Nanobody design against a Mycobacteriales mycolyltransferase

The target is a mycolyltransferase from Mycobacteriales, with the sequence: MAFEVTGAIGDHYNEAGGASSPLGEPTSAEQDAPNGGKFQEFTGGVIYFKLPTGAKTVYGAIRLAWEAEGGAGGRLGYPTTDEQDIDGGKISQFENGSISYSIADDAVTVNA

The starting nanobody, numbered sequentially rather than by an antibody scheme, is: EVQLVESGGGLVQPGGSLRLSCAASGFSFRTIHAIGWVRRAPGKGEELVAYIYTAIGKTDYADSVKGRFTISADISKNTAYLQMNSLRVEDTAVYYCAKPRITNPHEISHWGQGTLVTVSS

The two are predicted to dock like this:
């Protein structure tokens, strides 16, 4: 038995490849998030949704750091991009900053 | 360059306690890294005993040591500690400070030189 993934979060999930993406299968129903947003959990990460930025995925080492900053209700706020490749690593943008991961250093940096 | 220097090994009786230290250089505990301890005993493979994500303090332990060992980190000293309580003869091993990858703690990128812990009557 699997949770449904619908609405804006479902559209984003399916565009990313659904269960074949790094997100994997949903592990929760869609839930309320701080400041009027929604989120849904997956085996490999999480999708957060809030207007006007839309649904965005956070996972991996960047998710670990973002949640330590208080997640969507914290200083950085909601993700404004999906995780993006950069030279030597990954980056996610948030309402009030960014978080990057360096593959070579195995290190996460919070820029707020 | 990442370096891990462990200390605190020795001889202790069953039921006793010992605290291992790992002084780290080449990275800062003020940012998120994983650091922990791997042990090797004769005739056994490697076992990741415990690890901690620095800065945020999240920990995990092997089932064999849960409730007896505690890992911690001191950001200002850039040093991790393994408090080992209720020691058993089976805990006898060389303990290596280790730096797992953040995304996969069973993939070790750097190792210390090891410190011997002997639990014996």
């Amino acid at each position: 038995m699997a949770f449904e993934v619908t609405g804006a979060i479902g559209d984003h999930y399916n565009e990313a490849g659904g269960a074949s993406s790094p997100l994997g299968e949903p592990t929760s129903a869609e839930q309320d998030a701080p400041n009027g947003g929604k989120f849904q959990e997956f085996t490999g990460g999480v999708i957060y949704f809030k207007l006007p930025t839309g649904a965005k995925t956070v996972y991996g080492a960047i998710r670990l750091a973002w949640e330590a900053e208080g997640g969507a209700g914290g200083r950085l706020g909601y993700p404004t991009t999906d995780e993006q490749d950069i030279d030597g690593g990954k980056i996610s943008q948030f309402e009030n900053g960014s978080i990057s991961y360096s593959i070579a250093d195995d290190a996460v940096t919070v820029n707020a | 360059e990442v370096q891990l220097v462990e200390s605190g090994g020795g001889l202790v009786q069953p039921g006793g306690s010992l605290r291992l230290s790992c002084a780290a250089s080449g990275f800062s505990f003020r940012t998120i890294h994983a650091i922990g301890w791997v042990r090797r005993a004769p005739g056994k493979g490697e076992e990741l005993v415990a690890y901690i994500y620095t800065a945020i303090g999240k920990t995990d332990y092997a089932d064999s040591v849960k409730g007896r060992f505690t890992i911690s980190a001191d950001i200002s000293k850039n040093t991790a500690y393994l408090q080992m309580n209720s020691l058993r003869v089976e805990d006898t091993a060389v303990y290596y400070c280790a730096k797992p990858r953040i995304t996969n703690p069973h993939e070790i990128s750097h190792w210390g030189q090891g410190t011997l812990v002997t639990v014996s009557s």

All structures and binding outcomes here are computed predictions, not measurements.

With K99H+R101Y, the modelled complex seems more loosely bound than the starting one. Both changes are in the binder's CDR3 loop, where K99 forms a salt bridge with target D106 and R101 rests against the same aspartate. The mutant has no reliable pose, but removing two positive charges beside an acidic residue is a plausible cause. The starting sequence remains the working design.

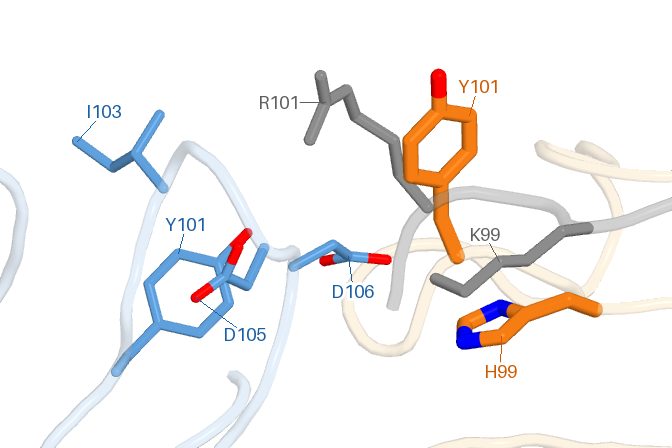
R101Y+K99H, with old side chains in gray, new ones in orange, and target Y101, I103, D105 and D106 in blue. Dashes in these pictures mark polar contacts in a single prediction; some don't hold up in repeat predictions, and the text doesn't count them.

All told, the T31F+I32M+I102N mutant is predicted to bind far more weakly. In the working design, T31 in CDR1 grazes target V108, and I32 lies against target A65 and V108. In CDR3, I102 contacts target A61, D106 and A107, with a backbone hydrogen bond to D106. The mutant cannot be placed with confidence. A polar asparagine may suit this largely nonpolar patch poorly, though either CDR1 change could contribute.

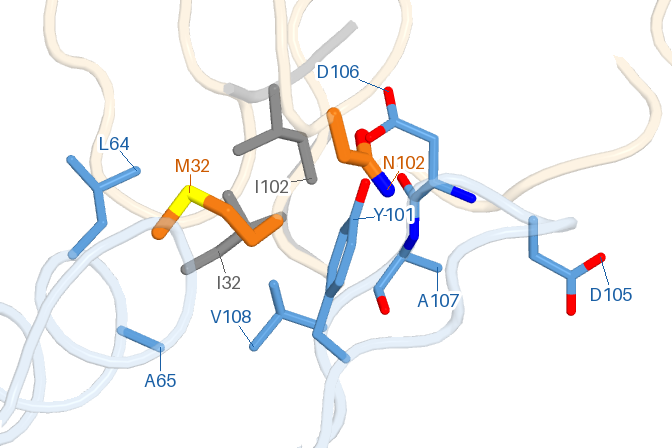
I102N+I32M laid onto the working design's pose, near target A65, D106, A107 and V108.

Between the working design and the I32F+K99E mutant, the better predicted binder is the working design. No dependable pose emerges, so any explanation rests on the old contacts. Glutamate puts a negative charge where binder K99 pairs with target D106, inviting repulsion, and phenylalanine may be too bulky beside target A65 and V108.

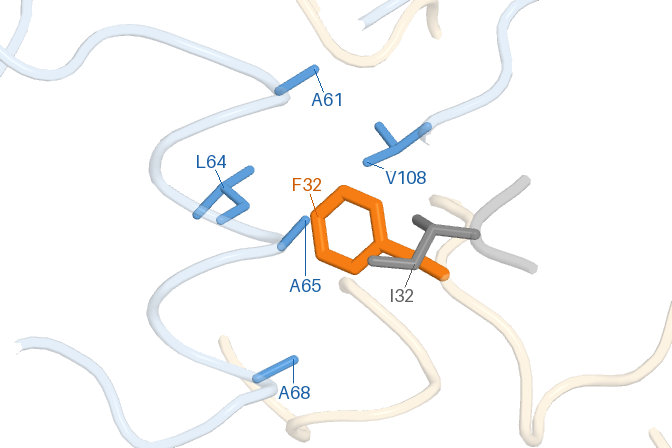
I32F among target A61, L64, A65, A68 and V108.

The I32L+T103L mutant is expected to bind more tightly than the working design. Binder L32 keeps the contacts with target A65 and V108 and adds a backbone-to-backbone hydrogen bond with V108, which lies in a strand. Binder L103 covers target G60 as well as the A61 that threonine reaches, and its larger nonpolar side chain may fit well over these small residues. Either change could be responsible, and both enter the working design.

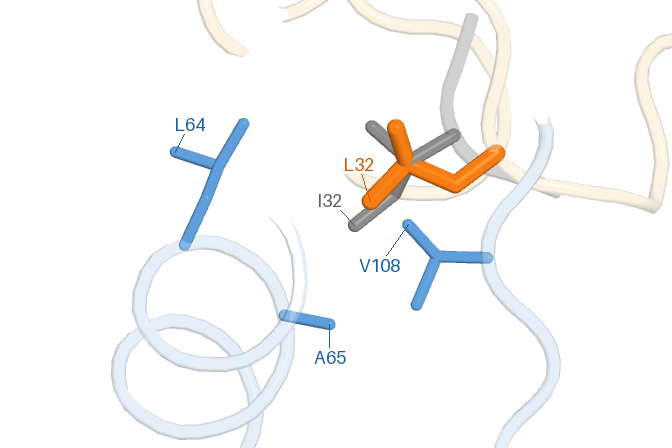
I32L beside target L64, A65 and V108.

L32Y+R101G leaves the nanobody a much weaker predicted binder, with no settled pose. In the working design, R101 now forms a salt bridge with target D106 and a hydrogen bond to target Y101. Glycine has no side chain to offer either residue and may also loosen CDR3. Tyrosine at binder position 32 could crowd the backbone pairing with target V108.

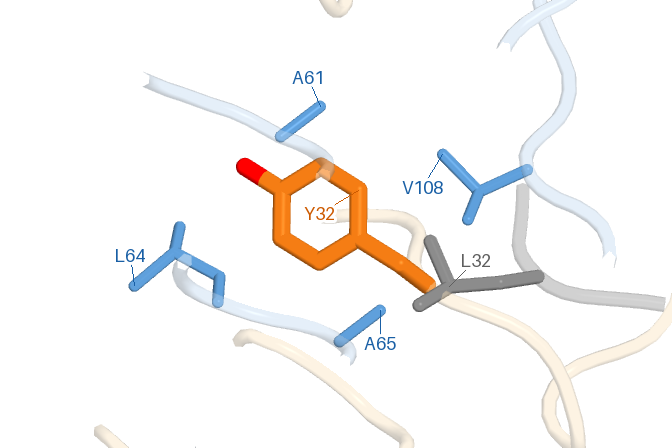
L32Y with target A61, L64, A65 and V108.

For T31A+R101Y+L103I, the prediction is much worse binding. Binder T31 only brushes target A107, V108 and T109, so the likelier cost is the loss of R101's charge beside target D106. Isoleucine also branches closer to the backbone than leucine and may sit differently on target G60 and A61. The mutant's placement is too uncertain to check either idea.

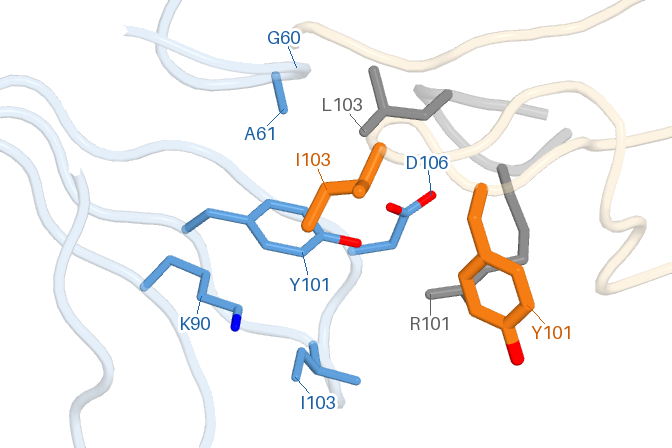
Binder changes L103I+R101Y near target G60, A61, Y101 and D106.

With T31I+L32K, the modelled complex seems far more loosely bound, and the binder shifts position. Its I31 now lies along target V108, T109 and V110, but K32 moves to target A68, giving up leucine's packing and the backbone bond with V108. Binder H33 leaves target A107, and binder Y53 and I56 leave target L64. New hydrogen bonds from binder V2 to target D105 and from binder K99 to target D106 apparently fail to compensate. Lysine's charge may be unwelcome in the nonpolar site that leucine fills.

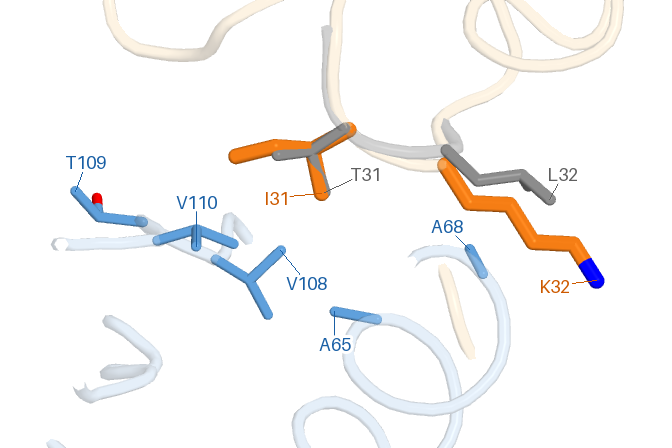
L32K+T31I, with the old binder laid onto the new pose, near target A65, A68, V108, T109 and V110.

Overall, the K58F+L103Y mutant is computed to bind far more weakly. Binder K58, in CDR2, makes only glancing contact with target L64, while binder L103 sits on target G60 and A61. Tyrosine may fit that surface less well than leucine, but the mutant has no trustworthy pose and the two effects cannot be separated.

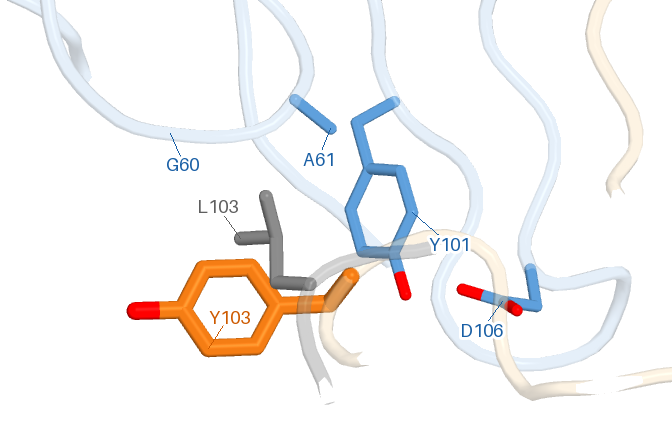
L103Y laid onto the working design's pose, with target G60, A61, Y101 and D106.

Of the working design and the K99N+L103F mutant, the working design is by far the better predicted binder. Binder K99 only skims target D105 and D106 at this stage, although its charge could still attract this acidic pair. Asparagine removes that charge, and phenylalanine replaces the leucine on target G60 and A61 with a rigid ring. Where the mutant would sit is unclear.

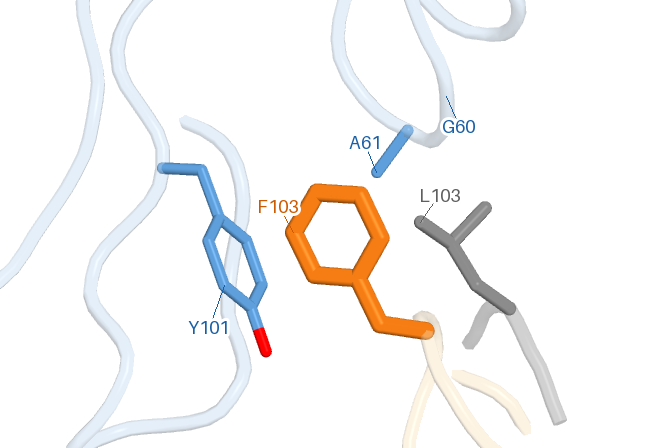
L103F near target G60, A61 and Y101.

By prediction, the L32I+Y53F+I102L mutant may well bind about as tightly as the working design. Binder I32 keeps the packing and backbone bond with target V108 but loses A65. In CDR2, F53 meets target L64 as tyrosine does, suggesting that the hydroxyl is dispensable, while I56 loses touch with that leucine. Binder L102 holds on to target D106 and trades target A61 for Y101 and A107. These conservative changes may be neutral or may cancel out, and the mutant is not adopted.

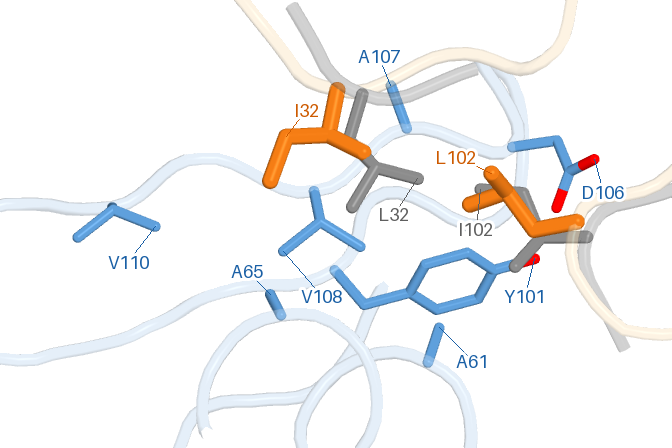
I102L+L32I among target A61, A65, Y101, D106, A107 and V108.

G26K+R30S+L32I makes the nanobody a stronger predicted binder. Positions 26 and 30 in CDR1 have no lasting contact with the target before or after. Binder I32 again keeps its hold on target V108 and lets go of A65. Elsewhere, binder K99 gains a hydrogen bond to the backbone of target D105, and binder I56 comes off target L64. The contacts do not clearly explain the gain, which may be an indirect effect of loop shape. All three changes are carried forward.

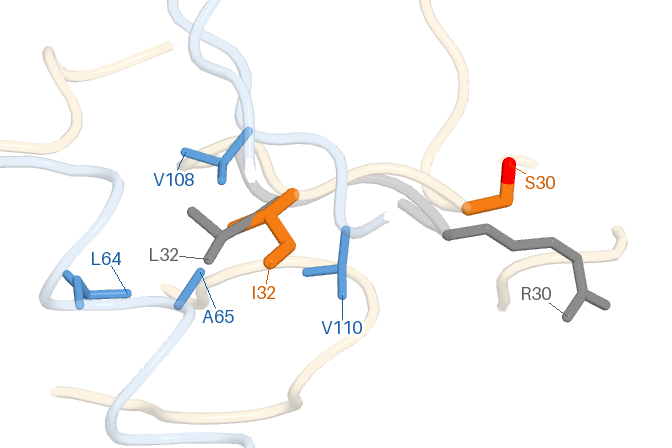
L32I+R30S with target L64, A65, V108 and V110.

For S30R+Y53L, the prediction is better binding. The restored binder R30 still has no stable target contact, and L53 rests on target L64 just as tyrosine does. Binder I102 even loses its packing against target A61 and A107. Two leucines may fit together more snugly than a leucine and an aromatic ring, but the contacts alone do not account for the result. Both changes join the working design.

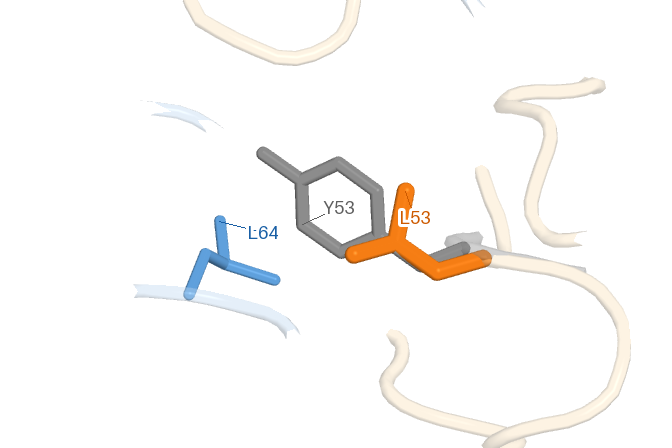
Y53L next to target L64.

With L53W+R101H+L103N, the modelled complex seems much more loosely bound and has no well-defined pose. Each change disturbs an existing contact. Tryptophan adds considerable bulk opposite target L64, the shorter and mostly neutral histidine is unlikely to keep the salt bridge with target D106, and asparagine offers a polar amide to target G60 and A61. Any of these could contribute.

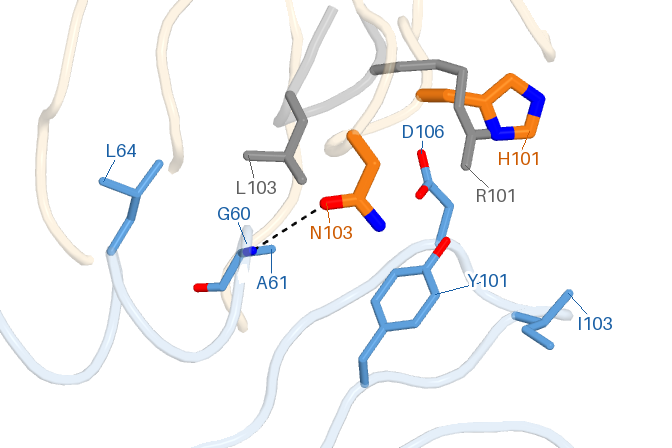
L103N+R101H near target G60, A61, Y101 and D106.

All told, the H33L+L103F mutant is expected to bind more weakly. In CDR1, L33 touches target A107 as histidine does, and in CDR3, F103 extends from target G60 and A61 to L64. Binder F27 gains contact with target D105, and binder K99 forms a salt bridge with target D106. However, binder I32 now packs against target A65 instead of V108. Losing that strand contact might matter, but the contacts give no clear reason for the decline.

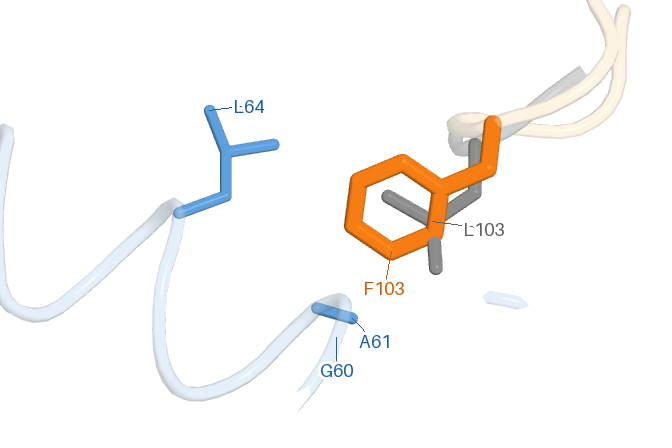
L103F over target G60, A61 and L64.

Between the working design and the I32N+K99H+L103V mutant, the predictions favor the working design by a wide margin. Asparagine replaces the hydrophobic side chain on target V108. Histidine may not reach the backbone of target D105 and D106, where lysine makes hydrogen bonds, and valine offers less surface to target G60 and A61. These remain inferences, since the mutant cannot be positioned reliably.

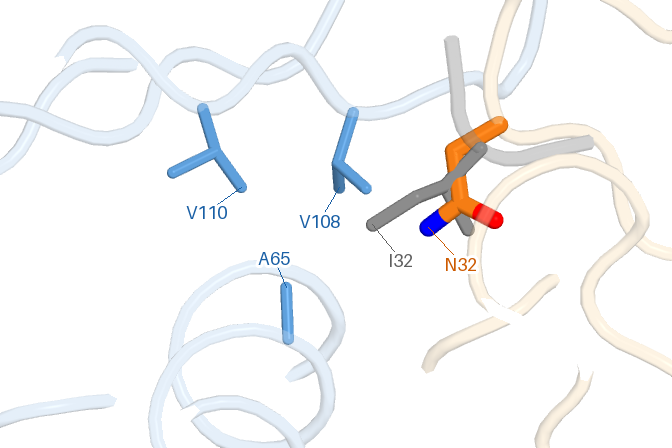
I32N beside target A65, V108 and V110.

The H33R+I56R mutant is predicted to bind far less tightly than the working design. Binder H33 and I56 rest on target A107 and A68, respectively, whereas R33 only grazes target L64 and R56 finds no consistent partner. Binder K99 gains a salt bridge with target D106 but loses its bond to the D105 backbone. Alanine offers nothing to pair with a charge, so long, charged side chains probably suit these sites poorly.

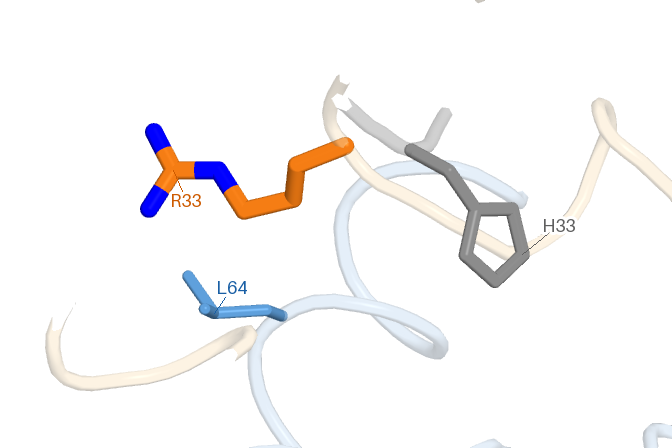
H33R near target L64, with the old binder laid onto the new pose.

H33Y+L103T leaves the nanobody a weaker predicted binder. Its Y33 still meets target A107, and its T103 still meets target G60 and A61. Binder F27 even gains contact with target D105 and A107, and binder R30 pairs its backbone with that of target V110. The contacts do not explain the loss, though threonine presumably buries less nonpolar surface than leucine.

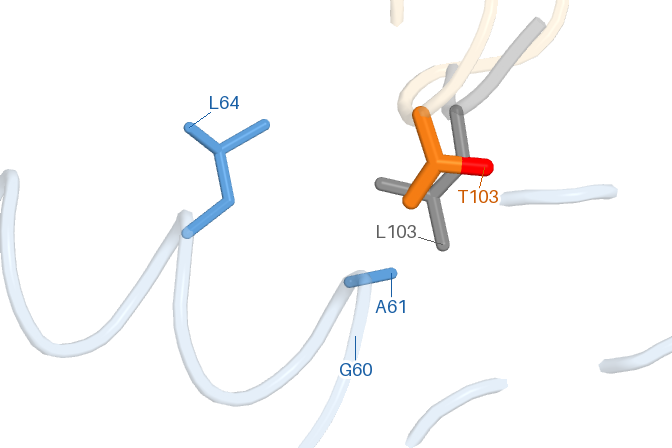
L103T with target G60, A61 and L64.

For P100G+R101Y, the computed result is much worse binding. Binder position 100 only brushes target D106 with either residue. The new tyrosine lies against D106 but cannot make arginine's salt bridge, and added contacts from binder T31 and I102 to target A107 do not make up for it. The lost charge is a likely cause, although replacing a rigid proline with glycine may also make CDR3 harder to hold in shape.

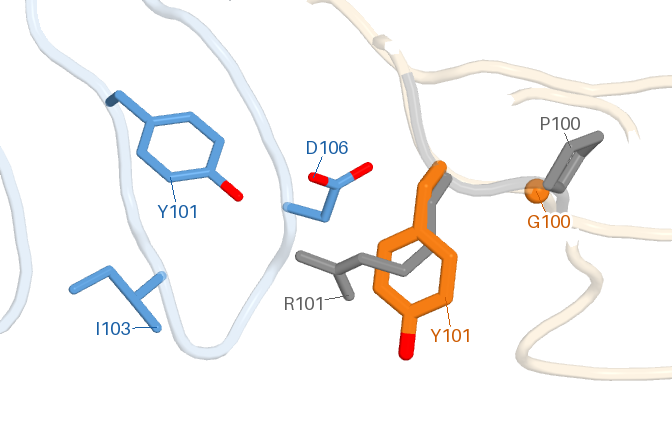
Binder changes R101Y+P100G near target Y101, I103 and D106.

With I32A+K99R+R101Y, the modelled complex seems more loosely bound. Binder A32 retains both packing and the backbone bond with target V108, so that bond does not need a large side chain. Binder R99 bonds to the backbone of target D105 but no longer D106, and tyrosine again forfeits the salt bridge. Binder T31 gains target A107, while binder I56 moves from target A68 to A65 and V110. A poorer grip on target D106 plausibly underlies the decline, and the working design stays as it is.

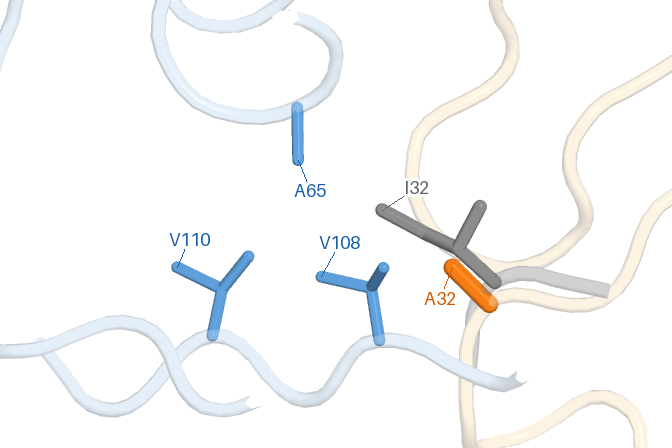
I32A beside target A65, V108 and V110.

The best design overall is the one produced by S30R+Y53L, which differs from the start by G26K+Y53L+T103L, since positions 30 and 32 return to their original residues. It is predicted to bind far better than the start, with moderate confidence in the modelled interface. Its sequence is: EVQLVESGGGLVQPGGSLRLSCAASKFSFRTIHAIGWVRRAPGKGEELVAYILTAIGKTDYADSVKGRFTISADISKNTAYLQMNSLRVEDTAVYYCAKPRILNPHEISHWGQGTLVTVSS

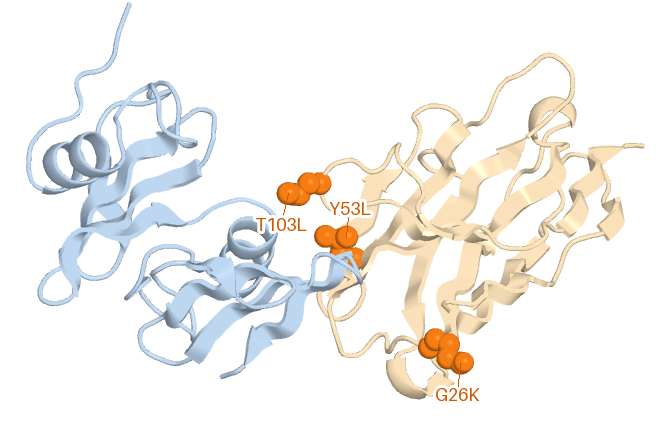
The whole final complex, with the target in pale blue, the binder in pale orange and the side chains of G26K+Y53L+T103L as orange spheres.

The predictions favor a binder that brings positive charge to the target's acidic D105 and D106 and medium-sized aliphatic side chains to the nonpolar surface nearby. In CDR3, R101 supplies the salt bridge to target D106, K99 bonds to the backbone of both aspartates, and I102 adds packing and its own backbone bond to D106. Along the target strand, the favored binder residues are isoleucine or leucine at 32, paired with target V108, and histidine at 33, against target A107. Along the target helix, they are L103 on target G60 and A61, L53 on target L64, and I56 on target A68. Binder K26 is retained without any evident role at the interface.

The predictions disfavor replacing binder K99, R101 or H33, putting aromatic, polar or charged residues at 32, exchanging L103 for aromatic, polar or beta-branched residues, and pointing arginines at the target's alanines. Every mutant combines several changes, so these preferences are patterns across mutants rather than isolated effects. Several mutants gain contacts and still fare worse, which suggests that preserving the charge pairing and close aliphatic fit matters more than touching more of the target.